Q: The target is a knottin scorpion toxin-like domain-containing protein from wheat, and the binder is a nanobody.

Target sequence: MQMRSATLCFLIILVLLGSSTHAENCNTHEITIDACVKPICKLACLASYGKHLREYGCTGSPPVICVCYVCHD

Starting nanobody: QVQLVESGGGLVQPGGSLRLSCAASGFISRIAFAGWYRQAPGKQRELVARFVNADYTYYADSVKGRFTISGDNAKNTVYLQMNSLKPEDTAVYYCNAYELTRGGGPTLSSYWGQGTQVTVSS

The predicted pose of the binder on its target:
């Protein structure tokens, strides 16, 4: 009982610390690209999100999803 | 079906200028980015210029300072202004554009034109 209560408090503290350490508001966005390759995904993400783009990449097998990692102040 | 139509090619003397246009025929919601490629006889197709927006424009080193890419979203048209043309610029020029459509989720689709000949010769 005591060990589970300490574990729960520890988990709650970790969640709060994780939340408080994020200064930017960041999300992922997906764009379907029939034959996703990294250069094209980059351009699609730039066209949609401009300077807020932080990272990008193709995912899936075959890769048809371009993921844009986007952060706002 | 959307088709890209290039125009403005032709024969020009060295040092001359041409303006290429690439217009989308049919309905297109938004050009997300576009570019011009060229292929000379016996050579591989090469990227000449690509336009995403004012802050993200690419030029091949061989054309920097001479060529300018621009777009008009109201007309779904992409332009390539070619100044100070050289015989080495002789090629078939191809337009390529990507459309971003929206609906259940964003989708990016690509289109190619059939090309326009540019010949720079005295």
């Amino acid at each position: 009982m005591q060990m589970r209560s300490a574990t729960l408090c520890f988990l709650i503290i970790l969640v709060l610390l994780g939340s408080s350490t994020h200064a930017e508001n960041c999300n992922t966005h997906e764009i379907t690209i029939d034959a996703c390759v990294k250069p094209i995904c980059k351009l699609a993400c730039l066209a949609s999100y401009g300077k807020h783009l932080r990272e990008y990449g193709c995912t899936g097998s075959p890769p048809v999803i371009c993921v844009c990692y986007v952060c706002h102040d | 079906q959307v088709q890209l139509v290039e125009s403005g090619g032709g024969l020009v003397q060295p040092g001359g200028s041409l303006r290429l246009s690439c217009a989308a025929s049919g309905f297109i919601s938004r050009i997300a980015f576009a570019g011009w490629y060229r292929q000379a006889p016996g050579k591989q197709r090469e990227l000449v210029a690509r336009f995403v927006n004012a802050d993200y424009t690419y030029y091949a080193d061989s054309v920097k300072g001479r060529f300018t890419i621009s777009g008009d979203n109201a007309k779904n048209t992409v332009y390539l202004q070619m100044n100070s043309l050289k015989p080495e610029d002789t090629a078939v020029y191809y337009c390529n554009a990507y459309e971003l459509t929206r609906g259940g989720g964003p989708t990016l689709s690509s289109y190619w034109g059939q090309g326009t000949q540019v010949t720079v010769s005295s």

How does this design sit on the target?

A: All structures and effects described here are a structural model's predictions, plausible but unverified. Numbering is sequential along each chain and follows no antibody scheme.

The nanobody covers a largely hydrophobic target helix. Phe33 in CDR1 lies against the target's Leu43 and Ala44. In CDR2, Arg50 meets Leu43, Val52 meets Leu46 and Ala47, and Tyr56 meets Leu46. Tyr98 in CDR3 rests on Ile40.

CDR3 also runs along a target strand. Its Pro106, Thr107 and Leu108 contact the target's Ile31, Thr32 and Ile33 respectively, and Pro106 and Leu108 form backbone-to-backbone hydrogen bonds with Thr32.

Q: What do the nanobody substitutions F33W, Y56L and R102T do?

A: The variant ranks lower than the start, which remains the incumbent, or best design so far. No reliable pose emerges. Tryptophan may crowd the target's Leu43 and Ala44, or leucine may cover Leu46 less well than tyrosine. Binder Arg102 has no steady contact to lose.

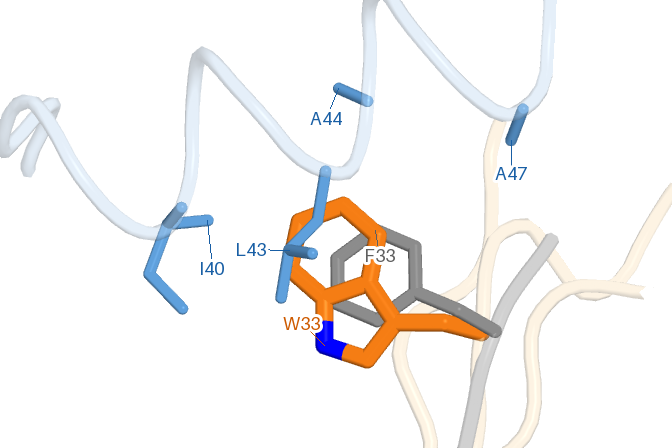
F33W overlaid on the earlier pose, with the old side chain gray, the new one orange and target Ile40, Leu43, Ala44 and Ala47 blue. In every panel, a dashed line is a polar contact in that particular model; the text goes by what most predictions agree on, which may be fewer bonds.

Q: What about V52L, P106L and S109R?

A: Predicted binding is much stronger, and this becomes the incumbent. The longer Leu52 keeps target Leu46 and Ala47 and also reaches Leu43. Leu106 preserves proline's contacts, while position 109 stays unengaged. Elsewhere, binder Phe33, Leu100 and Leu108 gain target Ile40, Ala47 and Ala44 respectively. Fuller hydrophobic packing is a likely cause, though no single substitution can take the credit.

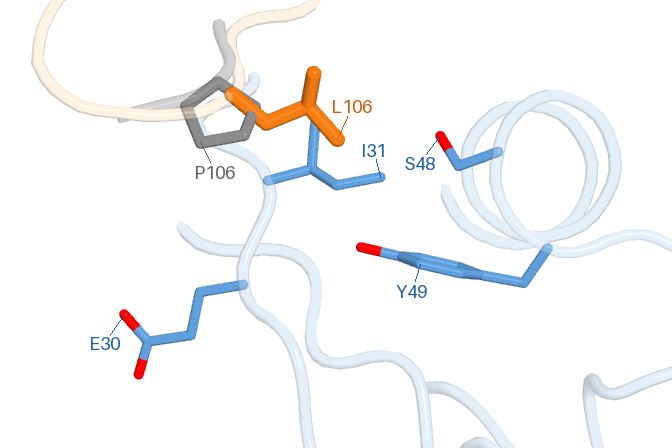
P106L beside target Glu30, Ile31, Ser48 and Tyr49.

Q: And D55E, in CDR2?

A: Predicted affinity decreases. Neither acidic side chain holds a target contact, and the pose changes, so local contacts do not explain the loss.

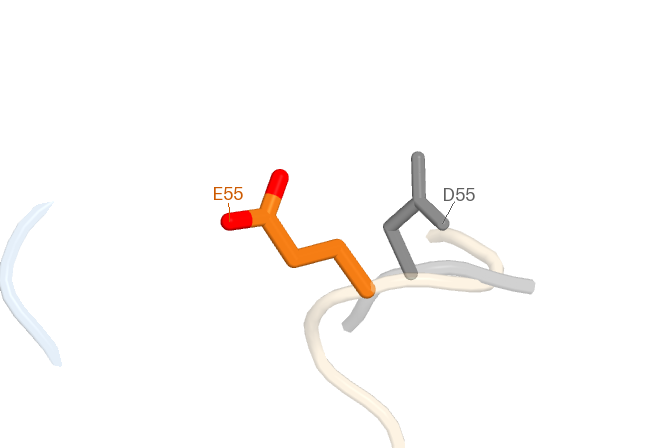
D55E, with the old binder overlaid on the new pose.

Q: How do L52V and D55G fare?

A: They rank far lower, with no dependable pose. Valine probably gives up some of leucine's reach across target Leu43, Leu46 and Ala47, and glycine may loosen CDR2.

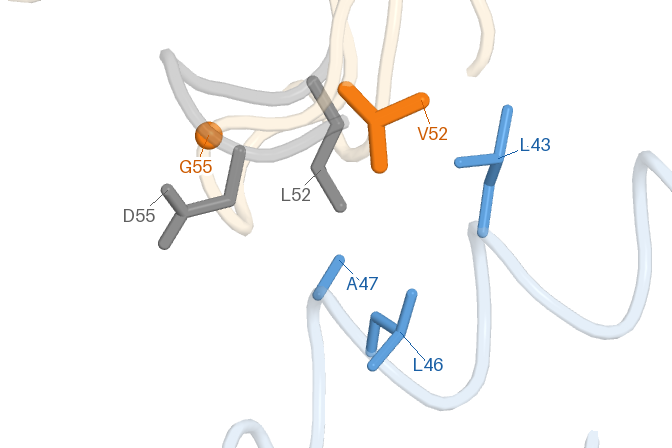
L52V and D55G overlaid on the earlier pose, near target Leu43, Leu46 and Ala47.

Q: What happens with Y56H, Y98I and L100G?

A: Predicted binding is much weaker, and the nanobody's placement becomes uncertain. These positions cover target Leu46, Ile40 and Ala47 in the incumbent. Each replacement is smaller, plausibly leaving the helix poorly covered.

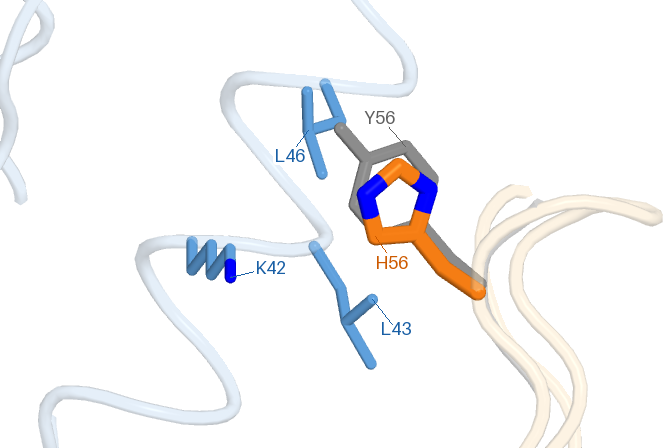
Y56H overlaid on the earlier pose, near target Lys42, Leu43 and Leu46.

Q: And F33M with L106H?

A: The pair is predicted to impair binding severely, leaving no trustworthy pose. Flexible methionine replaces the flat ring on target Ile40, Leu43 and Ala44, while more polar histidine replaces the leucine on Ile31. Either could be responsible.

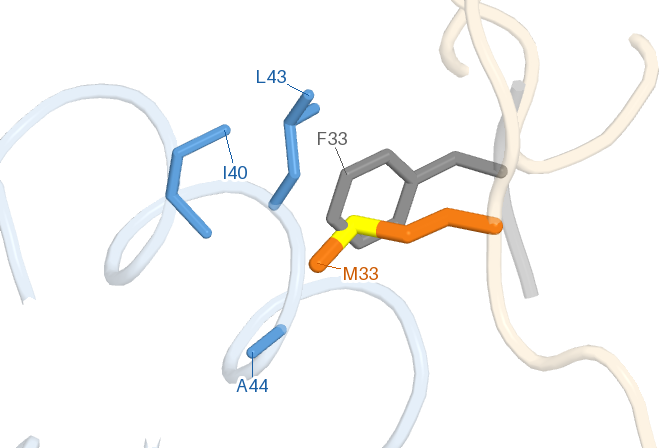
F33M beside target Ile40, Leu43 and Ala44.

Q: What does R50K do?

A: It ranks lower. Lysine keeps both the positive charge and the contact with target Leu43, suggesting that arginine's length or flat guanidinium group matters.

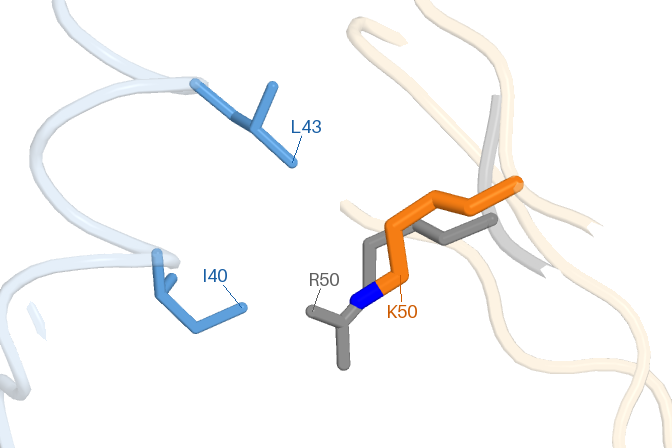
R50K beside target Ile40 and Leu43.

Q: How about L52R and L106F?

A: Predicted affinity decreases sharply, and the pose is unresolved. Arginine brings a charge to the position facing the target's nonpolar Leu43, Leu46 and Ala47, where burial is probably costly. Phenylalanine may also be too bulky beside target Ile31.

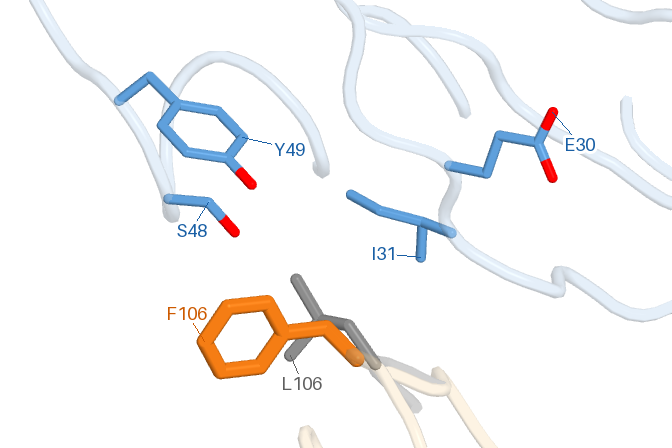
L106F beside target Glu30, Ile31, Ser48 and Tyr49.

Q: And L100I with L108V, in CDR3?

A: This variant ranks far lower and cannot be placed reliably. In the incumbent, Leu100 meets target Ala47, and Leu108 spans target Ile33 and Ala44. Both replacements remain hydrophobic but branch closer to the backbone, so shape and reach seem to count.

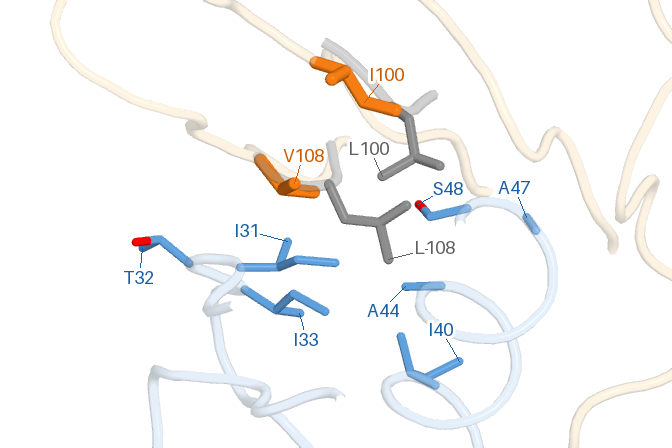
L108V and L100I with target residues including Thr32, Ile33, Ala44 and Ala47.

Q: What comes of L52H, L100F and T107V?

A: Much weaker predicted binding, without a clear pose. Histidine adds polarity against the target helix, phenylalanine adds bulk by its Ala47, and valine removes a hydroxyl beside its Thr32. Their effects cannot be separated.

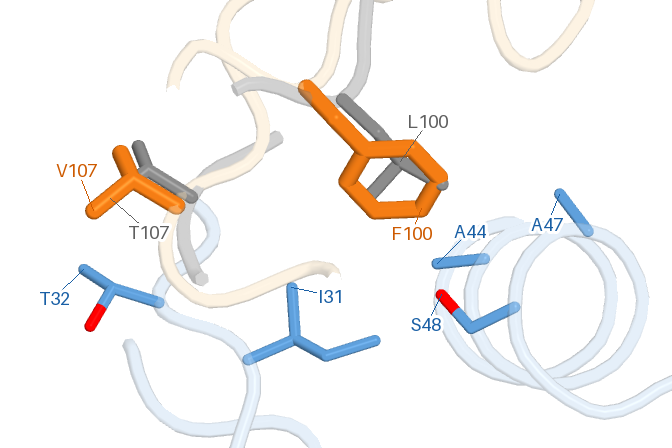
L100F and T107V with target residues including Ile31, Thr32 and Ala47.

Q: What about F33K, L100F and L108W?

A: They are predicted to impair binding greatly, and no convincing complex results. Lysine puts a charge where phenylalanine covers target Ile40, Leu43 and Ala44. The new rings may also overfill the leucines' sites near target Ala47 and Ile33.

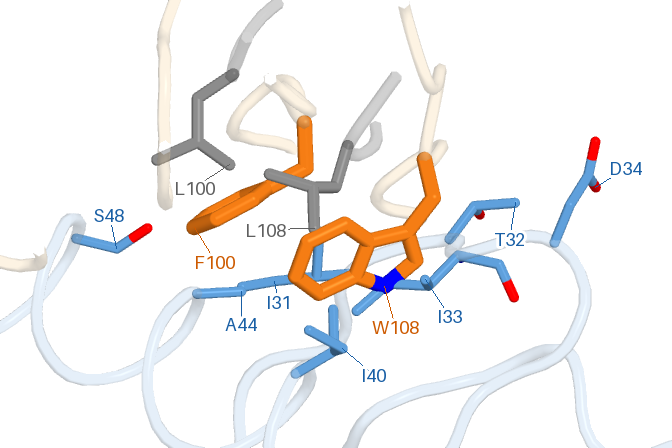
L108W and L100F overlaid on the earlier pose, with target residues including Ile31, Ile33 and Ala44.

Q: And F33L, Y56P and L106I?

A: Predicted affinity decreases steeply, with the pose uncertain. The binder loses aromatic rings that lie on the target helix, proline may distort CDR2, and isoleucine may fit target Ile31 differently.

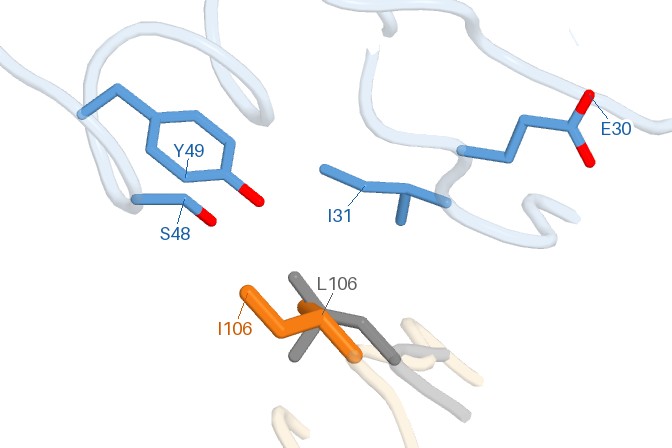
L106I beside target Glu30, Ile31, Ser48 and Tyr49.

Q: How do R50V, L52V and T107V compare?

A: They rank far below the incumbent. Val50 and Val52 still meet target Leu43, now joined by binder Tyr56. However, position 52 loses target Leu46 and Ala47, and Val107 only grazes target Ile31 and Thr32. Gathering around Leu43 apparently cannot replace broader coverage.

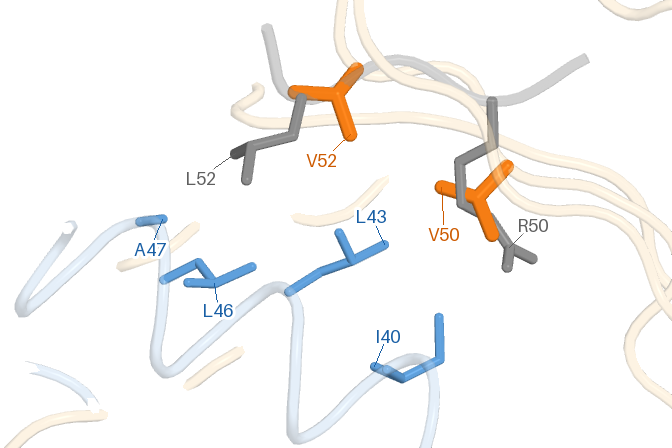
L52V and R50V beside target Ile40, Leu43, Leu46 and Ala47.

Q: What does G104R in CDR3 do?

A: It is predicted to improve binding and is carried forward. Neither glycine nor arginine steadily touches the target here, but binder Arg30 gains a hydrogen bond to the backbone of target Ala47. The benefit may be indirect, perhaps through a less flexible loop.

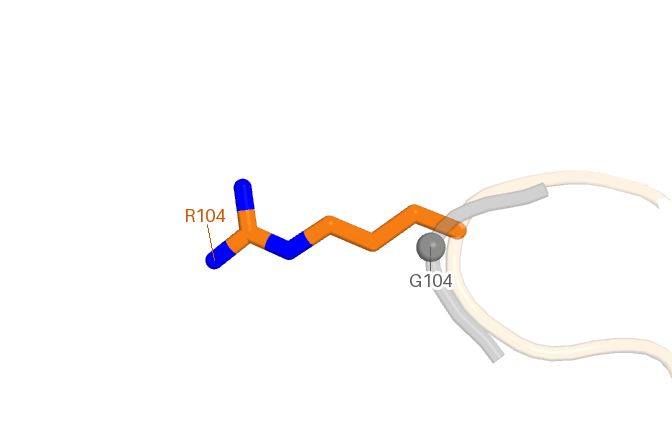
G104R, with no target residue close enough to draw.

Q: And A34W in CDR1 with Y58D in CDR2?

A: Predicted affinity increases, making this the incumbent. Neither position has a steady target contact before or after, so contacts leave the gain unexplained. The pair might influence how the neighbouring loop residues sit.

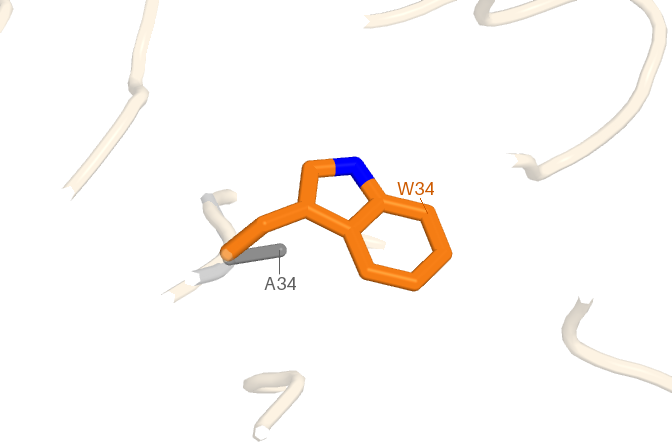
A34W, with no target residue close enough to draw.

Q: What about R30S and A32S?

A: Predicted binding is essentially unchanged, so the incumbent stays. Ser30 loses the hydrogen bond to target Ala47, which Ser32 only brushes, as alanine does. Binder Arg50 gains target Ile40, and binder Leu100 settles against target Ile31 and Ala47, possibly compensating.

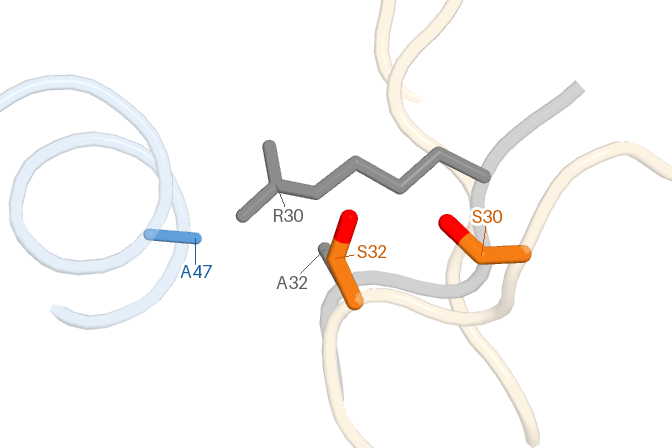
R30S and A32S beside target Ala47.

Q: How does L100T fare?

A: It ranks lower. In this incumbent, Leu100 only lightly touches target Ile31 and Ser48, and the smaller, polar threonine keeps no steady contact. Even peripheral hydrophobic cover seems useful.

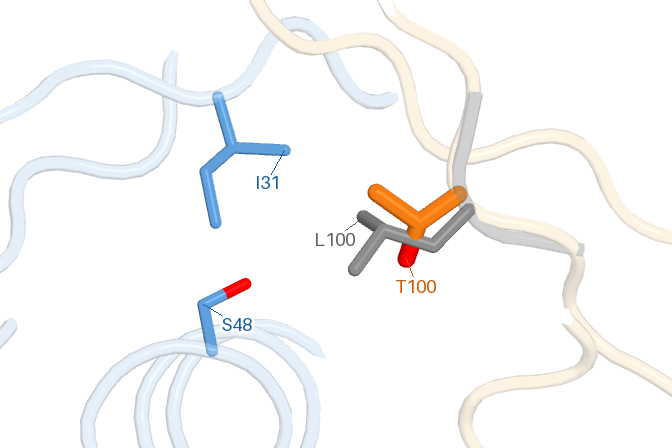
L100T beside target Ile31 and Ser48.

Q: And R30W with F33Y?

A: Predicted binding is far weaker, with no reliable pose. Serine is tolerated at binder position 30 alongside A32S, so losing arginine's hydrogen bond is an unlikely full explanation. Tryptophan's bulk, or tyrosine's hydroxyl against target Ile40, Leu43 and Ala44, may be the problem.

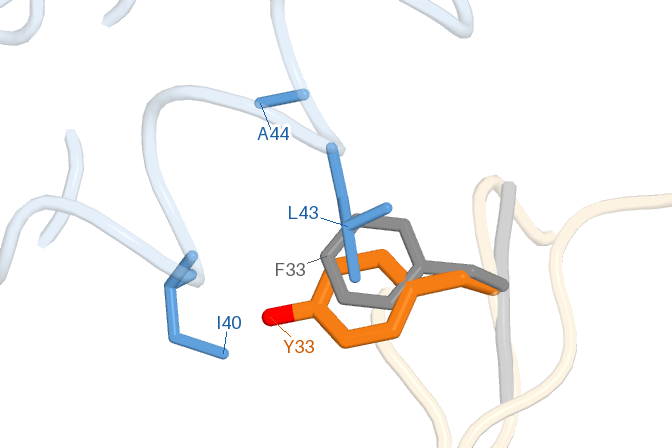
F33Y overlaid on the earlier pose, near target Ile40, Leu43 and Ala44.

Q: Which design ranks highest overall?

A: The one carrying A34W, V52L, Y58D, G104R, P106L and S109R. It ranks far higher than the start, and its interface is confidently predicted.

Final nanobody: QVQLVESGGGLVQPGGSLRLSCAASGFISRIAFWGWYRQAPGKQRELVARFLNADYTDYADSVKGRFTISGDNAKNTVYLQMNSLKPEDTAVYYCNAYELTRGRGLTLRSYWGQGTQVTVSS

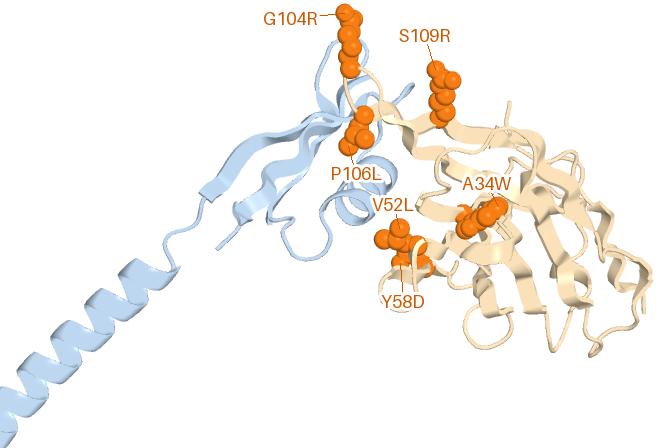
The final complex, with the target pale blue, the binder pale orange and side chains that differ from the start as orange spheres.

Q: What does this target want from a binder?

A: The predictions favor closely fitted hydrophobic cover of the target helix: binder Phe33 over Ile40, Leu43 and Ala44, Leu52 across Leu43, Leu46 and Ala47, and the rings of Tyr56 and Tyr98 on Leu46 and Ile40. Along the strand, they favor binder Leu106 and Leu108, whose backbones pair with target Thr32 while their side chains cover Ile31 and Ile33.

Single substitutions support arginine over lysine at binder position 50, aspartate over glutamate at 55, leucine over threonine at 100 and arginine over glycine at 104. Trp34 and Asp58 are favored as a pair, so positions outside the interface matter too.

The remaining preferences rest on combined substitutions and are less certain. They argue against charge or added polarity at 33 and 52, against shrinking the tyrosines at 56 and 98, and against replacing the interface leucines with beta-branched or aromatic side chains.